# A nanobody against an MmcQ/YjbR family protein: mutations at the interface

The target is an MmcQ/YjbR family DNA-binding protein from the Terrabacteria group; the sequence shown may be one domain of it. The binder is a nanobody, a single antibody domain. Residues are numbered sequentially along each chain as shown, not by an antibody scheme.

Target sequence: MSPSDRPSSPAVWARLRAICEALPGTTHKISHGELAWSVGEGRKARQFATTWDHHHDDRNGVLFAAPPGAQEQLVAGTPDHYFRPPYYGVRGWVGMYLDVADVDWDVVELHLGDAHQHTRG

Starting binder sequence: EVQLVESGGGLVQPGGSLRLSCAASGGIDSDDVMGWFRQAPGKEREFVAAILWSGDYTAYADSVKGRFTISADNSKNTAYLQMNSLKPEDTAVYYCAKMDSNGNEDWGQGTLVTVSS

In silico complex, binder last:
Amino acid sequence: MSPSDRPSSPAVWARLRAICEALPGTTHKISHGELAWSVGEGRKARQFATTWDHHHDDRNGVLFAAPPGAQEQLVAGTPDHYFRPPYYGVRGWVGMYLDVADVDWDVVELHLGDAHQHTRG
Amino acid sequence: EVQLVESGGGLVQPGGSLRLSCAASGGIDSDDVMGWFRQAPGKEREFVAAILWSGDYTAYADSVKGRFTISADNSKNTAYLQMNSLKPEDTAVYYCAKMDSNGNEDWGQGTLVTVSS
């Protein structure tokens, strides 16, 4: 992969913010150096997405809440784009890589919209 | 909020074993996640292991897989980290954490593990 094949991290984060912040009732905070998005405010806010911006420093992505079974299906079916995050993955969340040349941003938007909808109730 | 108290840290030789404990002062729901993280001097805090409180799922960092085992004792509100085959690079302050279904986290104050001759 050539030096210019990957999306820029600042551009990736700006696009994620635009998608998440367009969703109704979304708030955000910095948690452990990552941007985290929730529905609602305070301790009752229900987190639905967070950035993945380190661990070995080569990978950029987003973690999102997912329904039962989705993590296994996505990771098994498309392991070049999806992964099981170490901590959040224990509760069924899914990671999606955003540092690859063929990111489908319509799919990213779908995942974030679904995570937001399920978290909102 | 839950108070988390780690114990079991200490000095151990390479190849040795330690068991860390994390006692929680309050109720833990079956869908809460208990985890261990560690921070070596001059480095960022890193994930070590996690367990869903129901006991159905565990996860490990690659660097500890096969050597460390996380477990839970619901009757004692306690999570454990059994650390075997310890290496000098395992030296760190180990922190226990609990994450609820909303993403809120509670953290312990840490217990020091030193692996050295």
């Amino acid at each position: 992969m050539s030096p210019s094949d990957r999306p820029s991290s600042p551009a990736v984060w700006a696009r994620l913010r635009a998608i998440c912040e367009a969703l109704p009732g979304t708030t955000h905070k910095i948690s452990h150096g990552e941007l985290a998005w929730s529905v609602g405010e305070g301790r009752k806010a229900r987190q639905f997405a967070t950035t993945w911006d380190h661990h070995h420093d080569d990978r950029n992505g987003v973690l999102f809440a997912a329904p039962p079974g989705a993590q296994e299906q996505l990771v098994a079916g498309t392991p070049d784009h999806y992964f099981r995050p170490p901590y959040y993955g224990v509760r069924g969340w899914v990671g999606m890589y955003l540092d690859v040349a063929d990111v489908d941003w319509d799919v990213v938007e779908l995942h974030l919209g679904d995570a937001h909808q399920h978290t909102r109730g | 909020e839950v108070q988390l108290v780690e114990s079991g840290g200490g000095l151990v030789q390479p190849g040795g074993s330690l068991r860390l404990s994390c006692a929680a002062s309050g109720g833990i729901d079956s869908d809460d996640v208990m985890g261990w993280f560690r921070q070596a001097p001059g480095k960022e805090r890193e994930f070590v292991a996690a367990i869903l409180w129901s006991g159905d799922y565990t996860a490990y960092a690659d660097s500890v897989k096969g050597r460390f085992t996380i477990s839970a004792d619901n009757s004692k509100n306690t999570a454990y980290l059994q650390m075997n085959s310890l290496k000098p690079e395992d030296t760190a302050v180990y922190y226990c954490a609990k994450m609820d279904s909303n993403g809120n986290e509670d953290w312990g104050q840490g217990t020091l593990v030193t692996v050295s001759s």

Structures and outcomes alike are computed, not measured: a model builds each interface, and scoring that interface gives the predicted effect on binding.

## The site

The centre of the site is a helical stretch of the target carrying Tyr87, Tyr88, Val90 and Arg91, with Arg84 and Pro86 just before it. Beside it lie strand residues Lys29, Ser38, Arg46 and Gln47, and the loop residues His32 and Ala45. The surface therefore offers an aromatic and oily patch with polar and positively charged groups around it.

In the starting design, the binder's Val33 (CDR1) rests against the target's Tyr87 and Val90. Ala50 (CDR2), Met99 (CDR3) and the framework residues Phe37 and Phe47 also meet Tyr87. Around this core, the binder's Asp100 makes a backbone hydrogen bond to Arg91, Asn102 pairs backbone to backbone with Gln47, Asn104 hydrogen-bonds to the backbone of Arg43, and Glu105 hydrogen-bonds to His32. The binder's Glu1 forms a salt bridge with Arg43.

Each design below is compared with the running best, which at first is the starting design.

## Glutamate at 33, valine at 50

This design puts glutamate in place of Val33 and valine in place of Ala50. It comes out far behind in the prediction, and the starting design stays the running best. Val33 and Ala50 both sit against the target's Tyr87, and Val33 also reaches Val90. Neither replacement settles into a reliable position in the model. A likely reason is that glutamate brings a charge into an oily contact, though the pair cannot show how much each mutation matters.

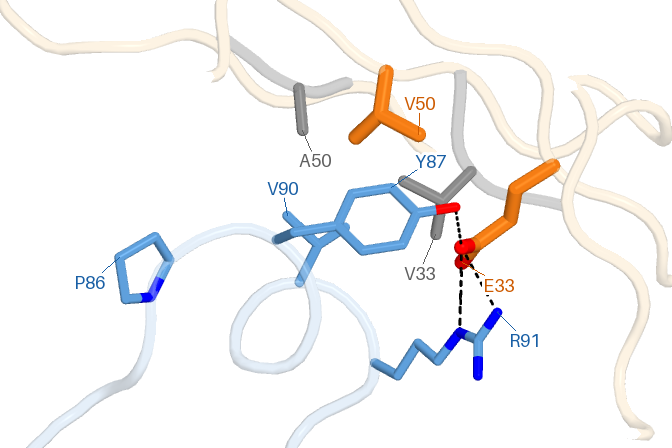
Glutamate in place of Val33 and valine in place of Ala50, near the target's Pro86, Tyr87, Val90 and Arg91; old side chains are gray, new ones orange and target residues blue. Each close-up shows one of several predicted models, with close polar atoms joined by dashes; the text goes by what most predictions agree on, which may be fewer bonds.

## Tryptophan at 97 and 104

Two CDR3 mutations come together here: tryptophan in place of Ala97 and tryptophan in place of Asn104. The design finishes level with the running best, which is kept unchanged. Ala97 only grazes the target's Tyr87, whereas Trp97 lies firmly against it. Asn104 gives up its hydrogen bond to the backbone of Arg43, and Trp104 sits against Lys29 instead. Elsewhere, the binder's Leu52 and Tyr57 gain contact with Val90, while Val33 and Met99 lose theirs with Tyr87. The new aromatic surface is probably offset by the contacts given up.

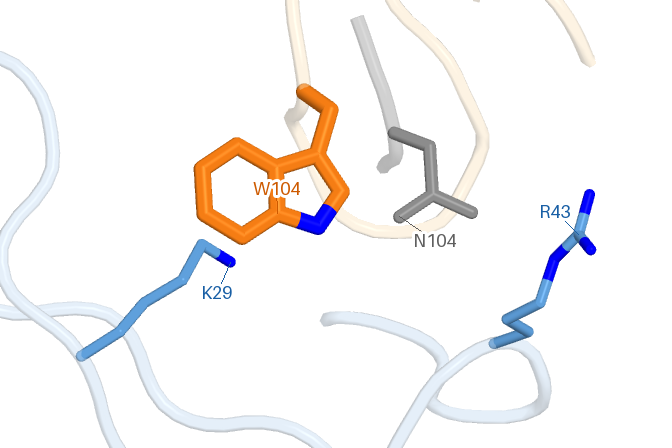
Tryptophan in place of Asn104, with the target's Lys29 and Arg43.

## Serine at 56 and 57

Serine in place of Asp56 and serine in place of Tyr57 change two neighbouring CDR2 residues. The design comes out ahead in the prediction, by a plain margin, and both serines are carried forward. Position 56 has no steady contact with the target before or after. At 57, tyrosine only skims Val90, while Ser57 hydrogen-bonds to Arg84 and to the backbone of Val90 and also touches Val90. A small hydroxyl side chain seems to suit this polar edge, but the two mutations are not separated, so Ser57 cannot be given sole credit.

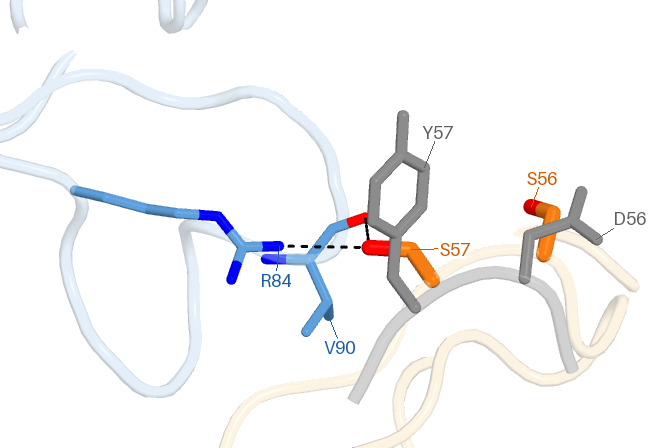
Serine in place of Tyr57 and serine in place of Asp56, with the target's Arg84 and Val90.

## Tryptophan at 33, tyrosine at 57

Now tryptophan takes the place of Val33, and tyrosine the place of Ser57, which restores the starting residue there. By the model this design is far less likely to bind, and it is set aside. In the running best, Val33 lies against the target's Tyr87, Val90 and Arg91, and Ser57 holds its hydrogen bonds to Arg84 and the Val90 backbone. Neither new side chain finds a dependable position. Tryptophan is probably too bulky for the space Val33 fills, but losing Ser57 may contribute as well.

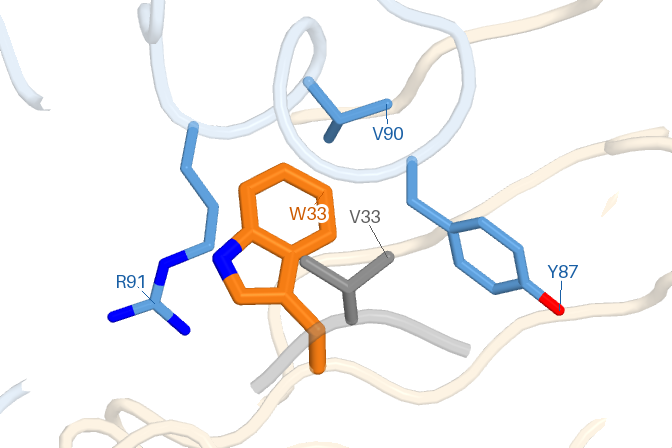
Tryptophan in place of Val33, with the target's Tyr87, Val90 and Arg91.

## Isoleucine at 52

The single mutation is isoleucine in place of Leu52, in CDR2. The design falls plainly behind the running best and is not kept. Both side chains make only marginal contact with the target's Val90. The change shows up at a neighbour: the binder's Ser57 loses its hydrogen bond to the Val90 backbone and its contact with Val90. The binder's Trp107 gains a hydrogen bond to His32. Isoleucine's different shape may disturb the fit around Ser57, and the new bond does not appear to compensate.

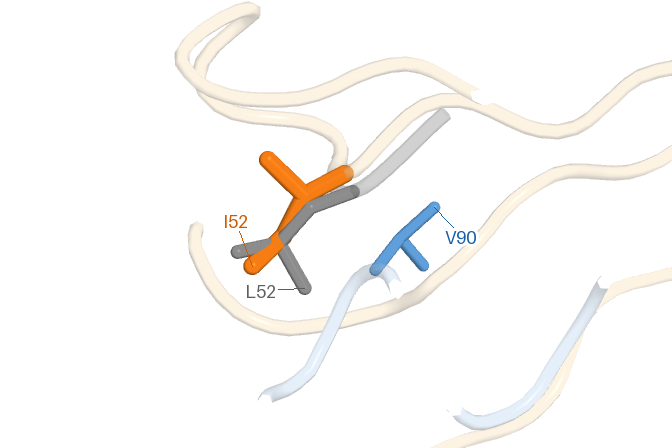
Isoleucine in place of Leu52, with the target's Val90.

## Valine at 50

Here valine in place of Ala50 is tested alone. The prediction puts the design far behind, so Ala50 remains. Alanine sits closely against the target's Tyr87 and Val90, whereas valine has no trustworthy position in the model. The plainest inference is size: there seems to be little room at 50 for anything larger than alanine, even when it is just as oily.

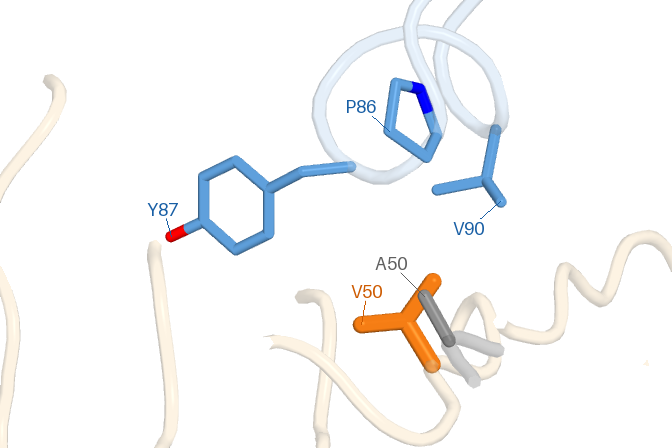
Valine in place of Ala50, with the target's Pro86, Tyr87 and Val90.

## Alanine at 52, leucine at 98

Alanine in place of Leu52 is paired with leucine in place of Lys98, at the start of CDR3. The pair is less likely to bind, by the model, and the running best stands. Position 52 makes slight contact with the target's Val90 before and after, and position 98 does the same with Tyr87. The listed contacts therefore do not explain the result. Alanine offers less oily surface than leucine, which may matter, but the loss of lysine's charge at 98 cannot be ruled out.

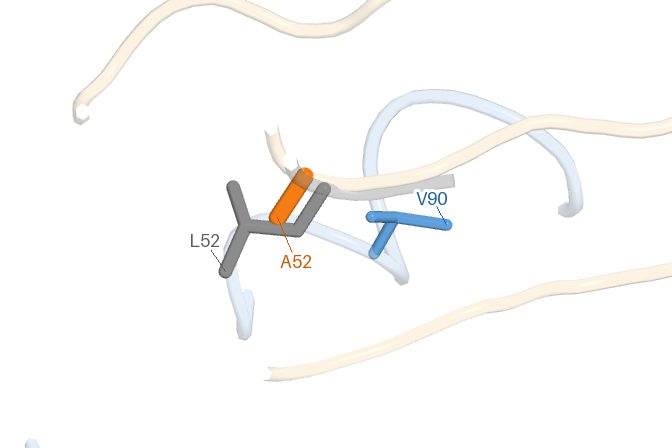
Alanine in place of Leu52, with the target's Val90.

## Threonine at 100

This design carries threonine in place of Asp100, in CDR3. It comes out plainly behind. The backbone hydrogen bond from position 100 to the target's Arg91 survives, and the binder's Val33 even gains a backbone hydrogen bond to Tyr87, so the contacts do not account for the drop. One possibility is that aspartate's negative charge is favourable near the positive Arg91, and threonine lacks it.

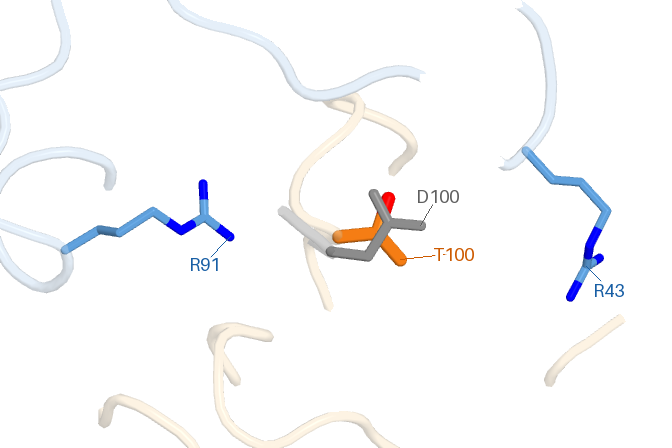
Threonine in place of Asp100, with the target's Arg43 and Arg91.

## Leucine at 57

Leucine in place of Ser57 leaves the rest of the running best untouched. The result is a design far less likely to bind, by the model, and Ser57 is retained. Serine's hydrogen bonds to the target's Arg84 and to the Val90 backbone both vanish, and leucine only brushes Val90. Leucine cannot form side-chain hydrogen bonds, which probably explains much of the loss.

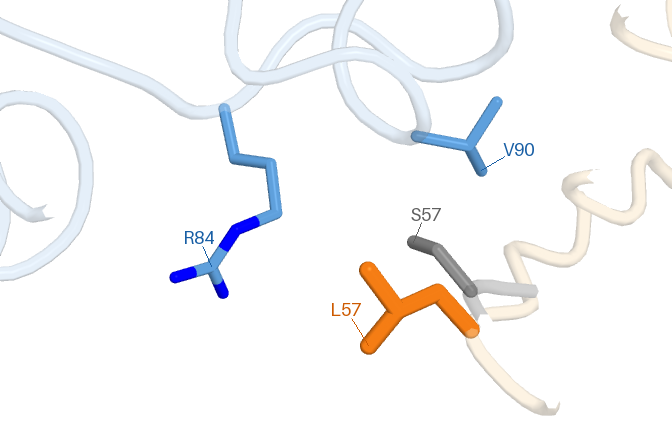
Leucine in place of Ser57, with the target's Arg84 and Val90.

## Asparagine at 35

Asparagine in place of Gly35 alters a residue in CDR1 that makes only slight contact with the target's Tyr87. The design lands far behind in the prediction. Asn35 touches Tyr87 no more than glycine does, but the binder's Val33 loses its contact with that tyrosine. Glu105 gains contact with His32, at the other side of the site. Glycine has no side chain, so asparagine may simply crowd the region and push Val33 out of place.

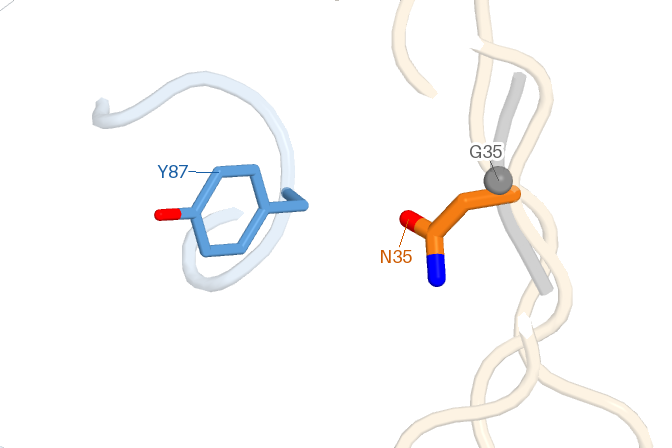
Asparagine in place of Gly35, with the target's Tyr87.

## Alanine at 33, tyrosine at 103

Alanine in place of Val33 and tyrosine in place of Gly103 are made together. This design is less likely to bind, by the model, and neither mutation is kept. Ala33 keeps contact with the target's Arg91 but loses Tyr87 and Val90. Tyr103 gains a good deal, meeting Gln47, Tyr88, Arg91 and Trp93 and hydrogen-bonding to Trp93, where Gly103 only grazes Lys29 and Gln47. The binder's Met99 gives up its backbone hydrogen bond to Arg91 and touches that residue's side instead. The smaller, less oily alanine may cost more than the tyrosine brings, though the pair leaves this open.

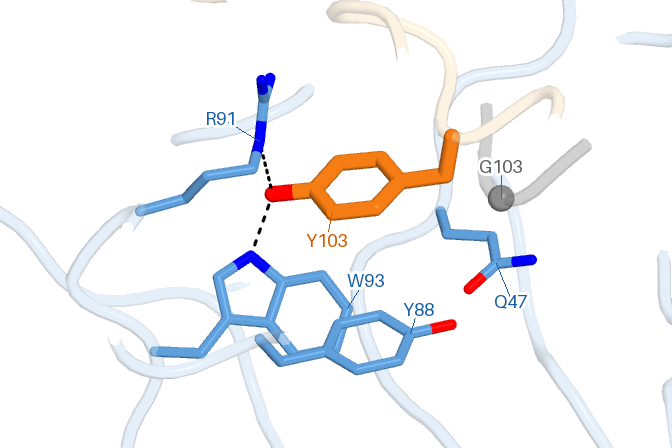
Tyrosine in place of Gly103, with the target's Gln47, Tyr88, Arg91 and Trp93.

## Lysine at 99

Lysine in place of Met99 changes a central CDR3 residue. The design drops far behind the running best. Met99 lies against the target's Tyr87 and Tyr88, with a backbone hydrogen bond to Arg91. Lys99 still touches both tyrosines and adds a hydrogen bond to Tyr88, but its backbone bond moves from Arg91 to Tyr87. A positive charge is probably unwelcome in this oily contact close to Arg91, whatever hydrogen bonds it gains.

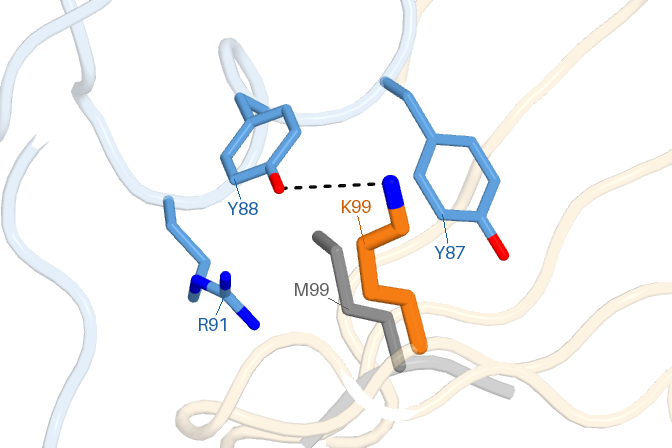
Lysine in place of Met99, with the target's Tyr87, Tyr88 and Arg91.

## Arginine at 35

Position 35 is revisited with arginine in place of Gly35. Again the design comes out far behind, and glycine stays. Gly35 grazes the target's Tyr87, while the model cannot place arginine dependably. Arginine is long and charged, so a lack of room is the likely reason, in keeping with the asparagine design.

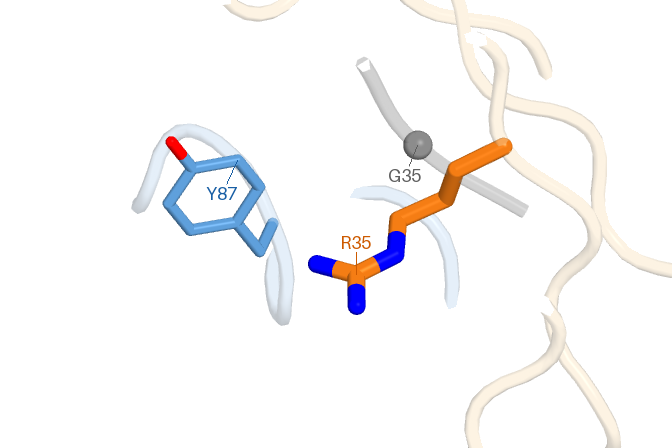
Arginine in place of Gly35, with the target's Tyr87.

## Isoleucine at 33

Isoleucine in place of Val33 is a small change, adding one carbon to an already oily side chain. The design is plainly more likely to bind, by the model, and becomes the running best, with Ile33 carried forward alongside Ser56 and Ser57. Both side chains lie against the target's Tyr87, Val90 and Arg91, so the list of contacts is unchanged. The extra oily surface may fill the same space a little better.

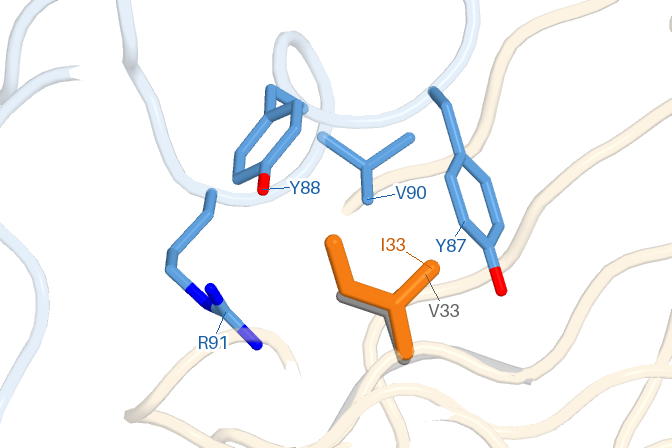
Isoleucine in place of Val33, with the target's Tyr87, Tyr88, Val90 and Arg91.

## Glutamate at 100

With glutamate in place of Asp100, the negative charge stays but the side chain grows longer. The design comes out plainly behind. The backbone hydrogen bond to the target's Arg91 is lost, leaving only a light touch. The binder's Ala50 also loses contact with Val90, and Asn102 exchanges a hydrogen bond to Ser38 for one to the Arg43 backbone. The added length probably shifts the loop, so charge alone does not appear to be enough.

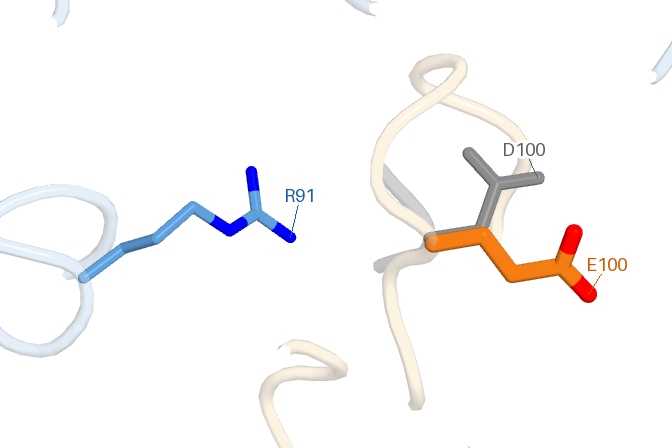
Glutamate in place of Asp100, with the target's Arg91.

## Asparagine at 100

Asparagine in place of Asp100 keeps nearly the same size and removes the charge. This design, too, is plainly less likely to bind, by the model. The backbone hydrogen bond to the target's Arg91 remains, but the binder's Asn102 loses its hydrogen bond to Ser38. Together with the threonine and glutamate designs, this suggests that position 100 favours a side chain both short and negatively charged.

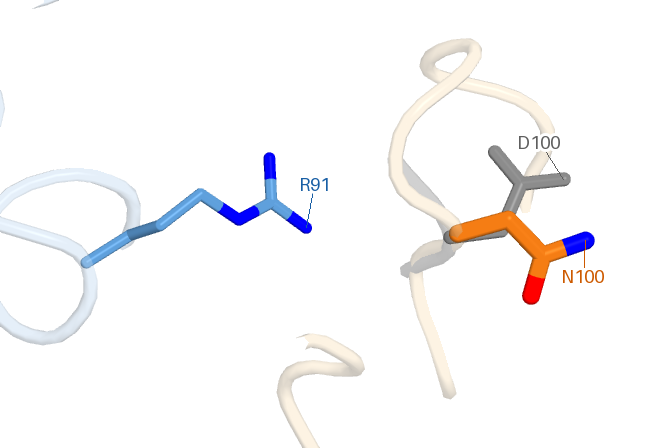
Asparagine in place of Asp100, with the target's Arg91.

## Threonine at 33, aspartate at 103

Threonine in place of Ile33 is combined with aspartate in place of Gly103. The design falls far behind, and Ile33 and Gly103 stay. Ile33 lies against the target's Tyr87, Val90 and Arg91, while Gly103 lightly touches Lys29, Ser31, Gln47 and Tyr88. Neither new residue is placed reliably. Threonine is more polar than isoleucine, which may weaken the oily contact, but the share due to aspartate is unknown.

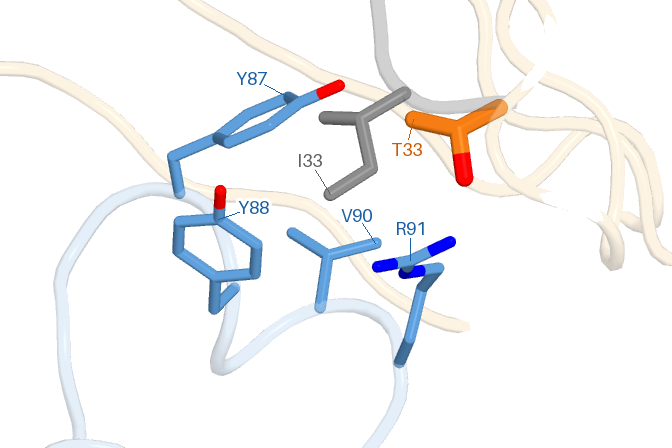
Threonine in place of Ile33, with the target's Tyr87, Tyr88, Val90 and Arg91.

## Glutamate at 52 and 103

Glutamate in place of Leu52 and glutamate in place of Gly103 bring in two negative charges. The prediction places this design far behind. In the running best, Leu52 now rests against the target's Val90, and Gly103 makes its usual light contacts. Neither glutamate takes up a dependable position. A charge facing Val90 is a plausible problem, but the two mutations cannot be told apart.

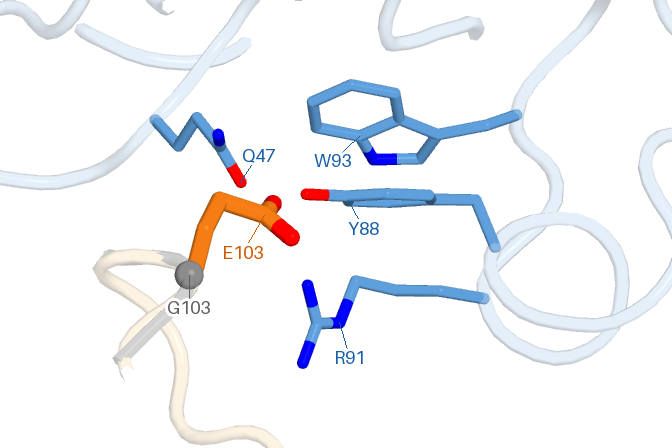
Glutamate in place of Gly103, laid onto the earlier design's pose, with the target's Gln47, Tyr88, Arg91 and Trp93.

## Aspartate at 56, leucine at 101

Aspartate in place of Ser56, the starting residue, accompanies leucine in place of Ser101. The design comes out plainly behind, so both serines stay. Position 56 still has no steady contact with the target. Leu101 keeps the backbone pairing with Gln47 and adds contact with Arg91, so the contacts do not explain the loss. Exposing an oily leucine may carry a cost, but neither mutation can be singled out.

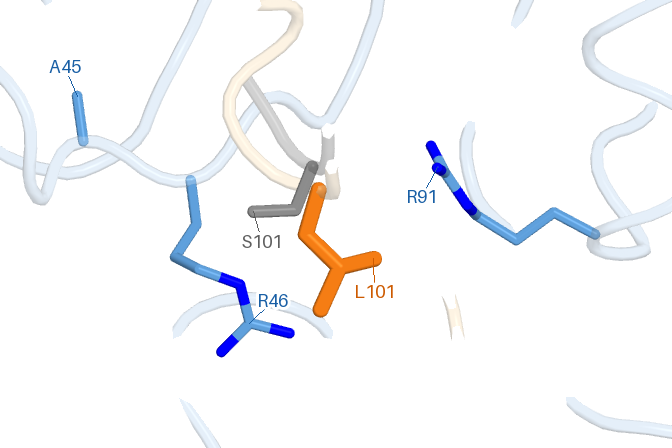
Leucine in place of Ser101, with the target's Ala45, Arg46 and Arg91.

## The overall best design

The overall best is the design with Ile33, Ser56 and Ser57, and it ranks far ahead of the starting design in the prediction. Its modelled interface is held with moderate confidence, and whether it binds in reality is unknown.

Best binder sequence: EVQLVESGGGLVQPGGSLRLSCAASGGIDSDDIMGWFRQAPGKEREFVAAILWSGSSTAYADSVKGRFTISADNSKNTAYLQMNSLKPEDTAVYYCAKMDSNGNEDWGQGTLVTVSS

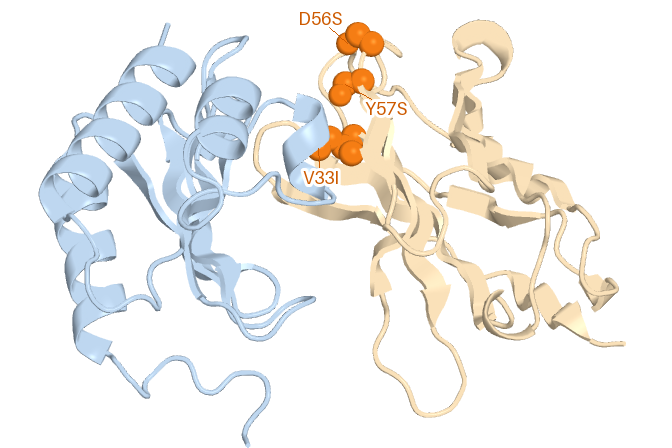
The whole complex, target pale blue and binder pale orange, with the side chains that differ from the starting design as orange spheres.

## What this target wants from a binder

The predictions favor an oily core against the target's Tyr87 and Val90. At position 33 a mid-sized oily side chain does best, with isoleucine ahead of valine; glutamate, tryptophan, alanine and threonine all fall behind, though each was tested with a second mutation. Position 50 favors alanine, and position 35 favors glycine, since larger side chains there cost a great deal. Position 99 favors methionine over lysine. Leucine is the best residue tried at 52, with isoleucine alone clearly behind it.

Around the core, the predictions favor polar groups matched to the target's edge. Serine at 57 reaches Arg84 and the Val90 backbone, and leucine there loses both hydrogen bonds. Aspartate at 100, near Arg91, outranks threonine, glutamate and asparagine. Asn102, Asn104 and Glu105 add modelled hydrogen bonds to Ser38, Lys29 and His32, but their side chains are less tested: only Asn104 was changed, in a pair that finished level.

What to avoid, on this evidence, is bulk at 35 and 50 and a positive charge at 99. Replacing Gly103 also looks unpromising, but it was always changed with another residue, so that lesson stays tentative. New contacts alone are a poor guide: several designs gain them and still come out behind.